# Reshaping a minibinder against an Aha1-like domain from Brachybacterium

A helical tyrosine stood out at this site, offering the binder both an aromatic ring to lean on and a hydrogen bond to its backbone. The target was an Activator of Hsp90 ATPase homologue 1/2-like C-terminal domain-containing protein from Brachybacterium, possibly just one domain of it. All structures and outcomes here were computed, not measured.

Target: MSVTTMHVTQSVRITASREAVWRAFREHASQWWGAPYSLLDADGTEIEMPMEIGAPIIEHSGSHRAAWGILTEVDHERVYAWTGNMGMGGASWGTVTYEFADEDESTRVTVVHAQMAEIPDQVVAGYDAGWRDLNERLRLFVEEGETYGFTGKNTAPPSVS

Starting binder: LDDDYRVEVEEYKDTRGDTMYRVTIYDPNGYRVILFLYDDDDDDDDDDDDLYVEYGGRLFKVR

Here is the predicted structure of the unmutated complex.
Amino acid sequence: MSVTTMHVTQSVRITASREAVWRAFREHASQWWGAPYSLLDADGTEIEMPMEIGAPIIEHSGSHRAAWGILTEVDHERVYAWTGNMGMGGASWGTVTYEFADEDESTRVTVVHAQMAEIPDQVVAGYDAGWRDLNERLRLFVEEGETYGFTGKNTAPPSVS
Amino acid sequence: LDDDYRVEVEEYKDTRGDTMYRVTIYDPNGYRVILFLYDDDDDDDDDDDDLYVEYGGRLFKVR
């Protein structure tokens, strides 16, 4: 099995202050980061975004908990970054970095996901599309109050196979 | 000693209306991997409209 290295960058402009976007990102992830972008079943899932370096980003659904990764960098209202395996079992390591920059009276949010994992190259486009979608969900939450996934406007489909 | 793979596929629409598949693969070594596949709606030629993902040297049908 070969190892794929991927590097995905997605950016969105949000018509709001950097402080407002940062607050939404940090304090309201449970409302905009909905299905399918979770490690656990989507029912009742909550996301904890810590501020202490080395603390885990925790997804939890009732008593079931999973760590997305370990917080590695915070620069208040400018940078939020973590490292983890990102749901990719086996030998996997990656980083996710969110950057928040002023763009006139708006905020530019840029996410960079770099990963090394035993996954096929064909899925890279899916991760790229996923990060674009998450950026759009953050924009819609901030600008229009739309919510997704766990407790929001759009819920996860039932888990069936 | 069970070397069977188990695969779960869930279909979602993203905020643009494009199709995203969440594929969960449980391999016989006990790893769980979650993969995302994007469905390109412009692929309406003579091409095969089935979608597969390769993992562990195997092909898994997604749709």

The 63-residue minibinder laid its sheet across the target's helices and loops, with its third strand passing that tyrosine, Tyr127. Each variant was made from the best design so far and compared with it.

## 1. Binder position 20

Phenylalanine in place of Met20 drew a call of weaker predicted binding. From the second strand, methionine had rested on the target's helix at Gly126 and Ala129, whereas the ring turned to Pro36 and Tyr37. A flexible chain may have suited that shallow helical surface better. The starting design was kept.

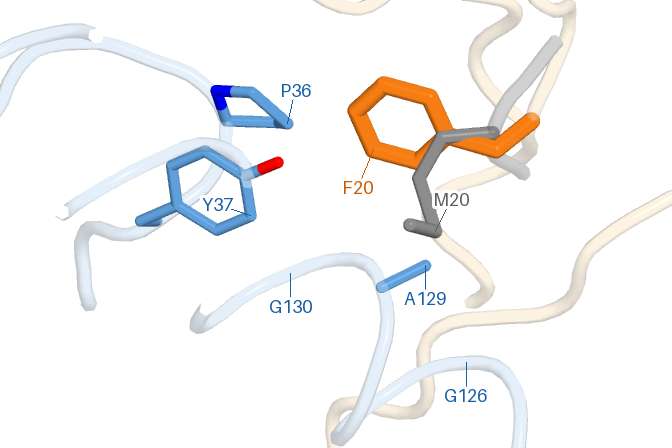
Phenylalanine (orange) in place of Met20 (gray), with target Pro36, Tyr37, Gly126 and Ala129 in blue. Throughout, dashed lines are the polar contacts of just the one model drawn; the description keeps to bonds found in a majority of the models.

## 2. Binder position 36

What arginine in place of Phe36 did to predicted binding was weaken it greatly. This third-strand ring had nestled against the target's Pro36, Tyr37 and Tyr127, and the variant could not be placed on the target with confidence. A charged group was probably a poor fit among those rings.

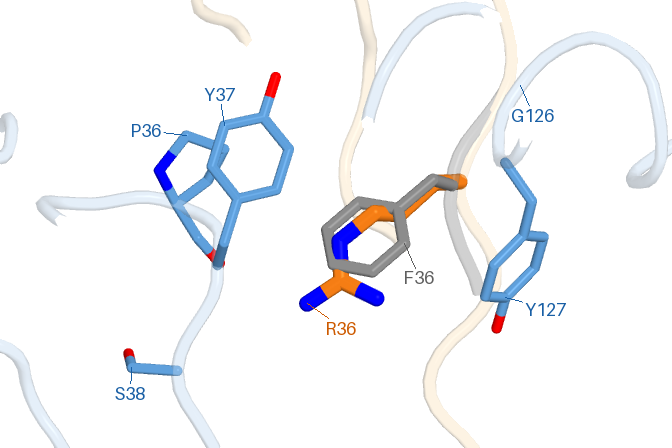
Arginine in place of Phe36, laid onto the earlier pose beside target Pro36, Tyr37 and Tyr127.

## 3. Binder position 31

With phenylalanine in place of Tyr31, the complex was predicted to form about as readily. Tyrosine, on the third strand, had touched the target's Gly90, while phenylalanine made no lasting contact. That touch seemed dispensable, and the substitution was not kept.

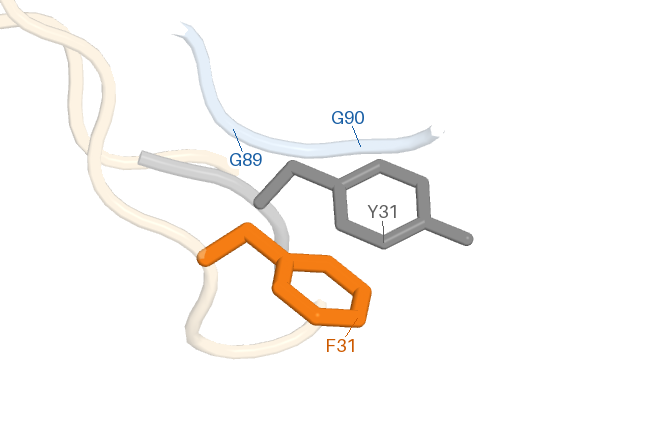
Phenylalanine in place of Tyr31, near target Gly89 and Gly90.

## 4. Binder position 7

By the model's reckoning, threonine in place of Val7 gave a weaker binder. Neither side chain reached the target consistently from this first-strand position. Elsewhere, binder Leu35 and Leu37 lost their respective contacts with target Ile119 and Val123. Any effect was presumably indirect, as the local contacts offered no explanation.

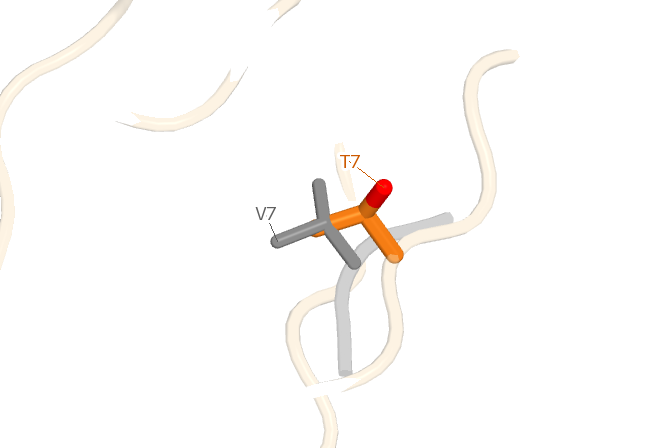
Threonine in place of Val7, with no target residue close enough to draw.

## 5. Binder positions 54 and 55

With leucine in place of Glu54 and lysine in place of Tyr55, the binder was expected to hold much as before. On the fourth strand, position 54 lost its backbone hydrogen bond to the target's Gln122. Lysine gave up tyrosine's contact with target Met1 for a salt bridge to Glu118 and hydrogen bonds to the backbone of Met88 and Glu118. Gains and losses may have cancelled, and neither substitution was kept.

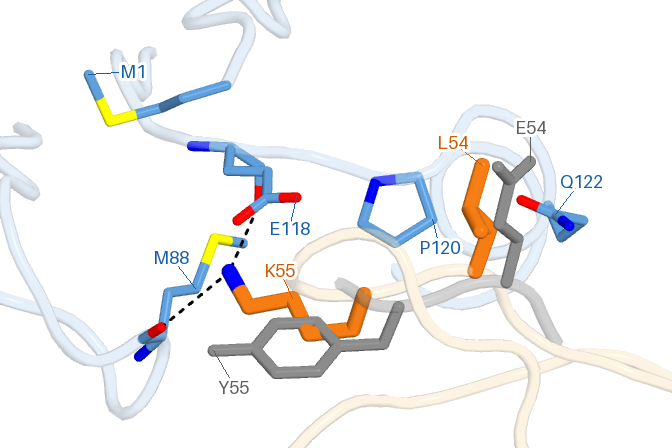
Leucine in place of Glu54 and lysine in place of Tyr55, with target Met1, Met88, Glu118, Pro120 and Gln122.

## 6. Binder positions 37 and 53

For valine in place of Leu37 and methionine in place of Val53, the prediction was no real difference. Leucine had leaned on the target's Val123, and the shorter valine only grazed that helix. Methionine lay against target Gln122, as Val53 had. This edge seemed to tolerate nonpolar chains of different sizes, and the starting design remained the best so far.

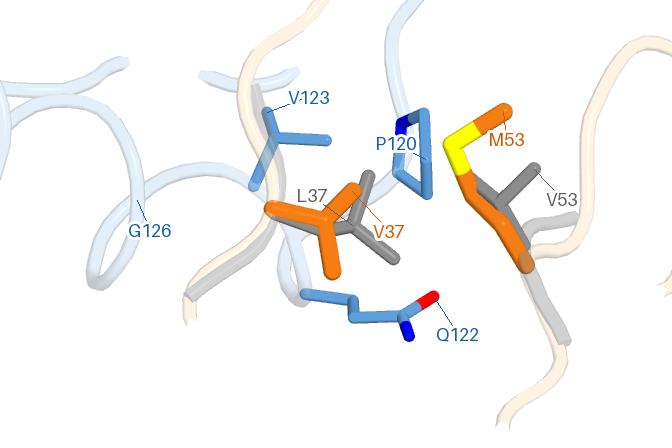
Valine in place of Leu37 and methionine in place of Val53, with target Gln122, Val123 and Gly126.

## 7. Binder positions 15 and 16

Histidine in place of Thr15 and glutamine in place of Arg16 left predicted binding essentially as it was. In this loop, histidine preserved threonine's hydrogen bonds to the target's Asp133 and added one to Tyr148. Glutamine still lay against target Arg132, without arginine's like charge. The chemistry looked more complementary but brought no net gain, and neither was carried forward.

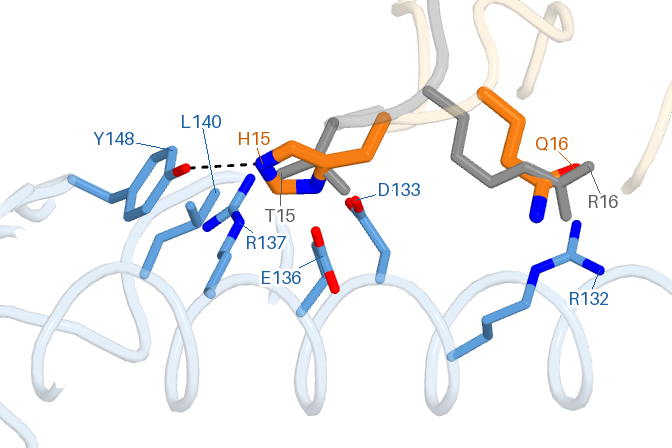
Histidine in place of Thr15 and glutamine in place of Arg16, with target Arg132, Asp133 and Tyr148.

## 8. Binder position 16

With leucine in place of Arg16, the modelled complex formed less readily. Leucine kept the contact with the target's Arg132, and binder Asp18 gained a salt bridge to it, but binder Glu54 lost its backbone hydrogen bond to target Gln122. Removing the like charge was evidently not enough. Since glutamine had been tolerated alongside His15, this loop position may have preferred a polar side chain.

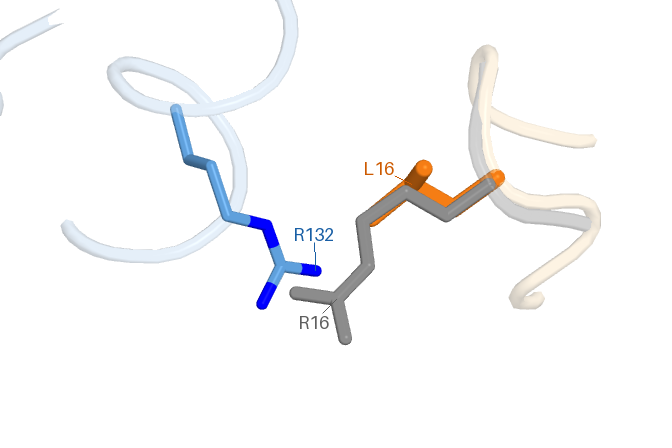
Leucine in place of Arg16, beside target Arg132.

## 9. Binder position 11

The model reckoned the variant with arginine in place of Glu11 a stronger binder than the best design so far. Neither residue made steady contact with the target from the first strand, so the contacts did not explain the gain. Both proteins were acidic overall, and reducing the binder's negative charge might have helped. Arg11 was carried forward.

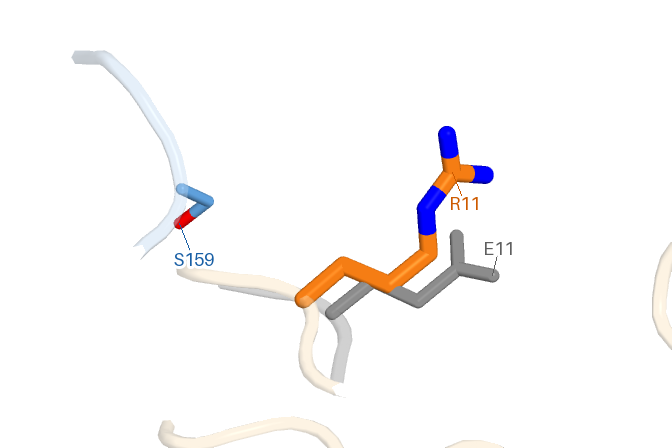
Arginine in place of Glu11, with target Ser159.

## 10. Binder positions 10 and 38

With tyrosine in place of Glu10 and lysine in place of Tyr38, predicted binding stayed about level. Glutamate had sat near the target's like-charged Asp41, which the new tyrosine merely brushed. On the third strand, lysine kept Tyr38's contact with target Ala129 but lost its hydrogen bond to Arg132. The two effects were either small or offsetting, and neither substitution was kept.

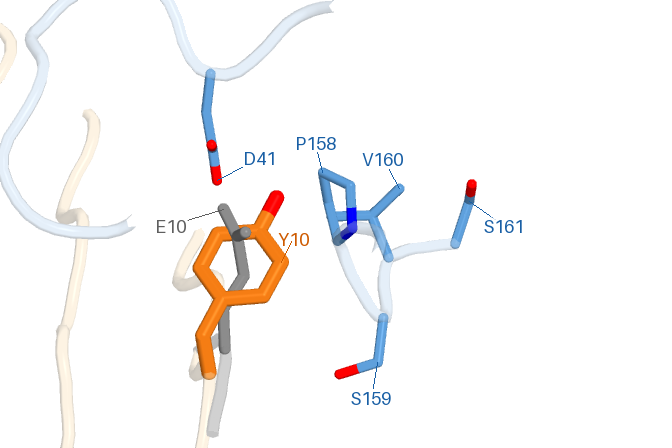
Tyrosine in place of Glu10, near target Asp41 and the tail from Pro158 to Ser161.

## 11. Binder positions 40 and 55

For proline in place of Asp40 and tryptophan in place of Tyr55, the call was stronger predicted binding. Position 40, in a loop, had no steady contact before or after. Tyrosine had by now only skimmed the target's Glu118, whereas tryptophan spread over Met88, Ile119, Pro120 and Val123.

A broad indole on that nonpolar patch was an attractive explanation. However, proline also removed a negative charge and could have stiffened its loop, so the credit could not be divided. Both joined Arg11 in the best design so far.

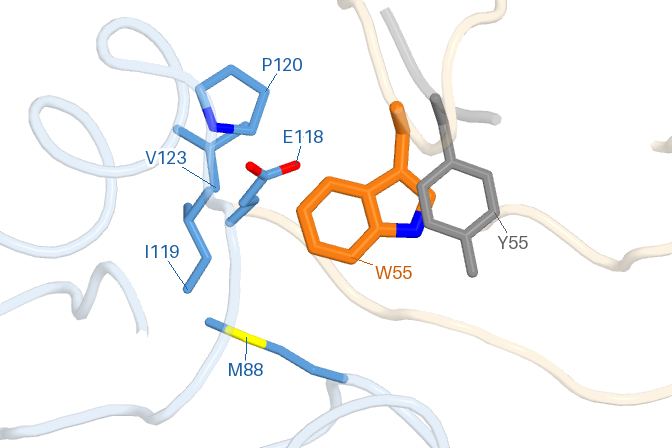
Tryptophan in place of Tyr55, with target Met88, Glu118, Ile119, Pro120 and Val123.

## 12. Binder position 10

Tyrosine in place of Glu10, this time alone, did little to predicted binding. Glutamate had touched the target's Asn154 and sat close to Asp41, while tyrosine settled against Pro36. Relieving that apparent repulsion brought no net benefit, and Glu10 stayed.

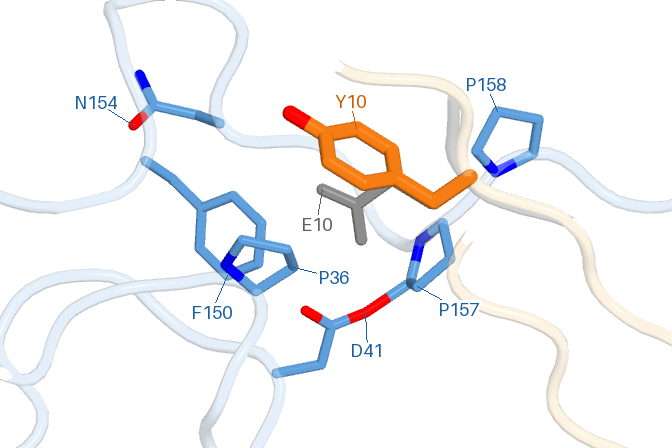
Tyrosine in place of Glu10, with target Pro36, Asp41 and Asn154.

## 13. Binder positions 36 and 52

With glutamine in place of Phe36 and aspartate in place of Tyr52, the complex was predicted to form far less readily. The binder shifted on the target. Glutamine still met target Gly126 and Tyr127 but lost the ring's contact with Tyr37, while position 52 kept its backbone hydrogen bond to Gln122. The earlier arginine result cast suspicion on losing Phe36, though the aspartate could have contributed.

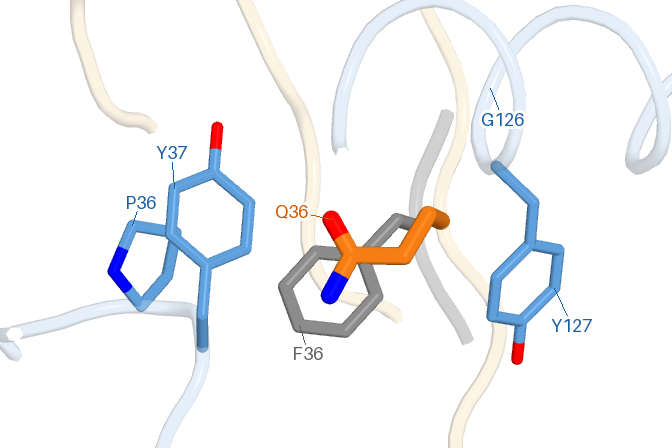
Glutamine in place of Phe36, with target Pro36, Tyr37, Gly126 and Tyr127.

## 14. Binder positions 16 and 22

In the model's estimate, aspartate in place of Arg16 and lysine in place of Arg22 made a much weaker binder. Yet both gained salt bridges, aspartate to the target's Arg132 and lysine to Asp41. From the second strand, lysine even kept arginine's hydrogen bonds to the backbone of target Pro36 and Ser38. Farther off, binder Val53 left target Gln122, and Trp55 left Ile119 and Pro120. The contacts at the substituted positions did not account for so large a drop.

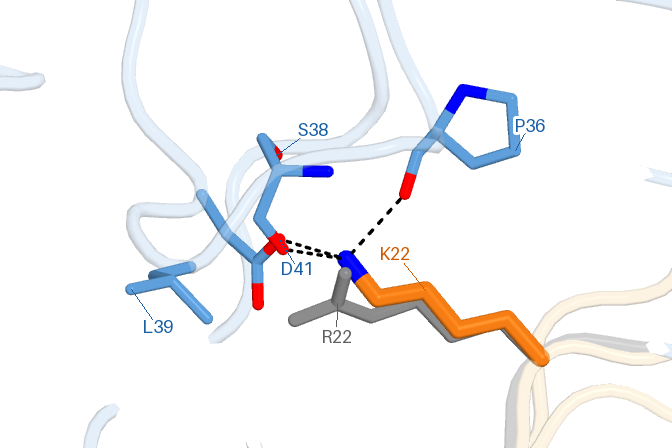
Lysine in place of Arg22, with target Pro36, Ser38, Leu39 and Asp41.

## 15. Binder positions 36 and 47

With histidine in place of Phe36 and serine in place of Asp47, the binder was expected to hold far more loosely. It moved on the target, and histidine retained none of the steady contacts with Tyr37, Gly126 and Tyr127. Loop position 47 had no lasting contact either way. Although the substitutions were not separated, the result suggested that a smaller, more polar ring could not stand in for phenylalanine.

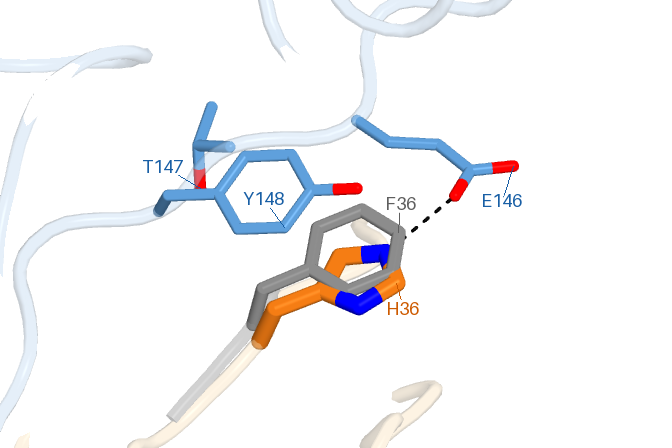
Histidine in place of Phe36, with the earlier binder laid onto the new pose near target Glu146, Thr147 and Tyr148.

## 16. Binder position 37

Valine in place of Leu37, now alone, drew a prediction of little difference. Leucine had covered the target's Gln122 and Val123, while valine scarcely reached Gln122. As in the earlier pairing, leucine's extra reach seemed to matter little, and the best design so far stood.

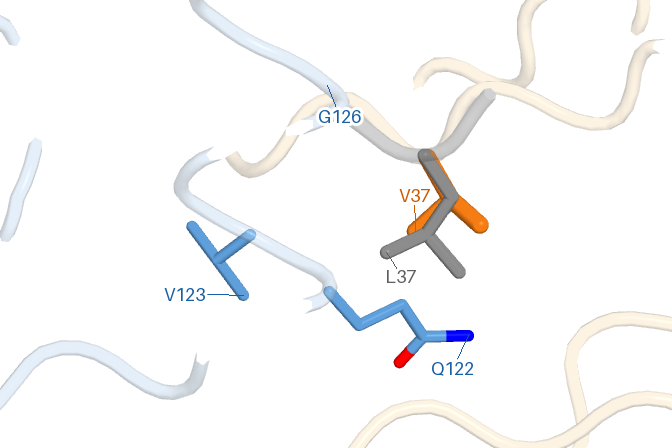
Valine in place of Leu37, with target Gln122, Val123 and Gly126.

## 17. Binder positions 32 and 53

What methionine in place of Arg32 and threonine in place of Val53 did to modelled binding was weaken it sharply. Methionine could not reproduce the hydrogen bond from the third-strand arginine to the backbone of target Leu39, and threonine only brushed Gln122, where valine had rested. The binder shifted, and its Trp55 left target Ile119, Pro120 and Val123. Either the lost hydrogen bond or the added polarity at position 53 could have been responsible.

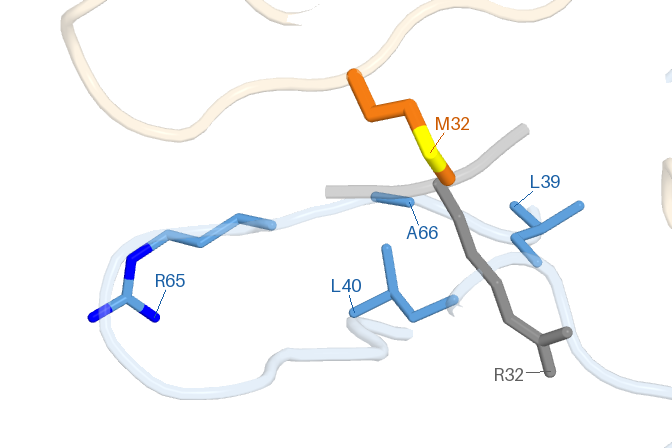
Methionine in place of Arg32, with the earlier binder laid onto the new pose near target Leu39, Leu40, Arg65 and Ala66.

## 18. Binder positions 10 and 16

With tyrosine in place of Glu10 and aspartate in place of Arg16, the modelled complex formed about as readily. Tyrosine again traded the target's Asp41 and Asn154 for Pro36, and aspartate hardly reached Arg132, where arginine had lain. Tolerance of Asp16 here pointed to Lys22, or the combination, in variant 14. Binder Trp55 also lost target Ile119, Pro120 and Val123 without a net penalty, a reason not to overrate those contacts. Neither substitution was kept.

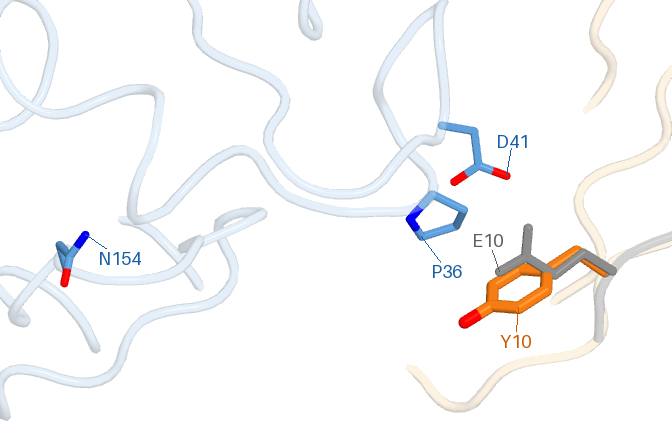
Tyrosine in place of Glu10, with target Pro36, Asp41 and Asn154.

## The best design and what the target wants

Variant 11 was the best overall, carrying arginine in place of Glu11, proline in place of Asp40 and tryptophan in place of Tyr55. It was predicted to bind far better than the start, with a confidently modelled interface.

Final binder: LDDDYRVEVERYKDTRGDTMYRVTIYDPNGYRVILFLYDPDDDDDDDDDDLYVEWGGRLFKVR

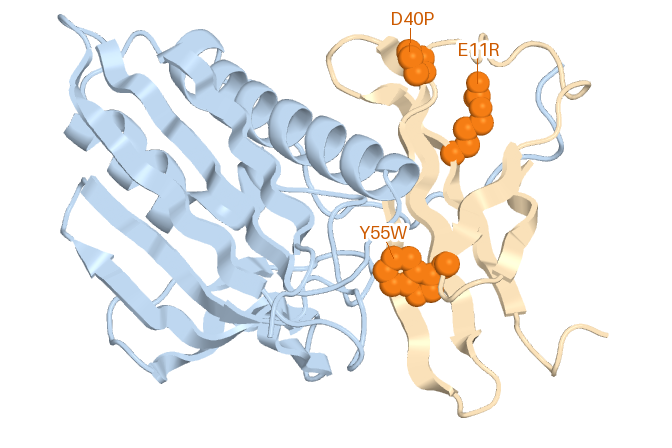
The final complex, with the target pale blue, the binder pale orange and the side chains that differ from the start as orange spheres.

Above all, the predictions favored a nonpolar ring at binder position 36, against the target's Tyr37, Gly126 and Tyr127. Every variant with a charged or polar residue there fared far worse. They also favored methionine over phenylalanine at position 20, beside target Ala129, and keeping Arg22 and Arg32 to bond with the backbone of the target's loop from Pro36 to Leu39, though neither arginine was tested alone. Binder Ile34, never varied, supplied backbone hydrogen bonds to target Gly87 and Tyr127.

The preferred design put tryptophan at position 55, over the target's Met88, Ile119, Pro120 and Val123, together with Pro40. It also had Arg11 and retained Val7, both without steady target contact. Binder positions 10, 31 and 37 tolerated the alternatives tried, while leucine at position 16 was one to avoid. The predictions gave little reason to chase salt bridges or remove like-charge pairs at the rim, since no variant that did so came out ahead.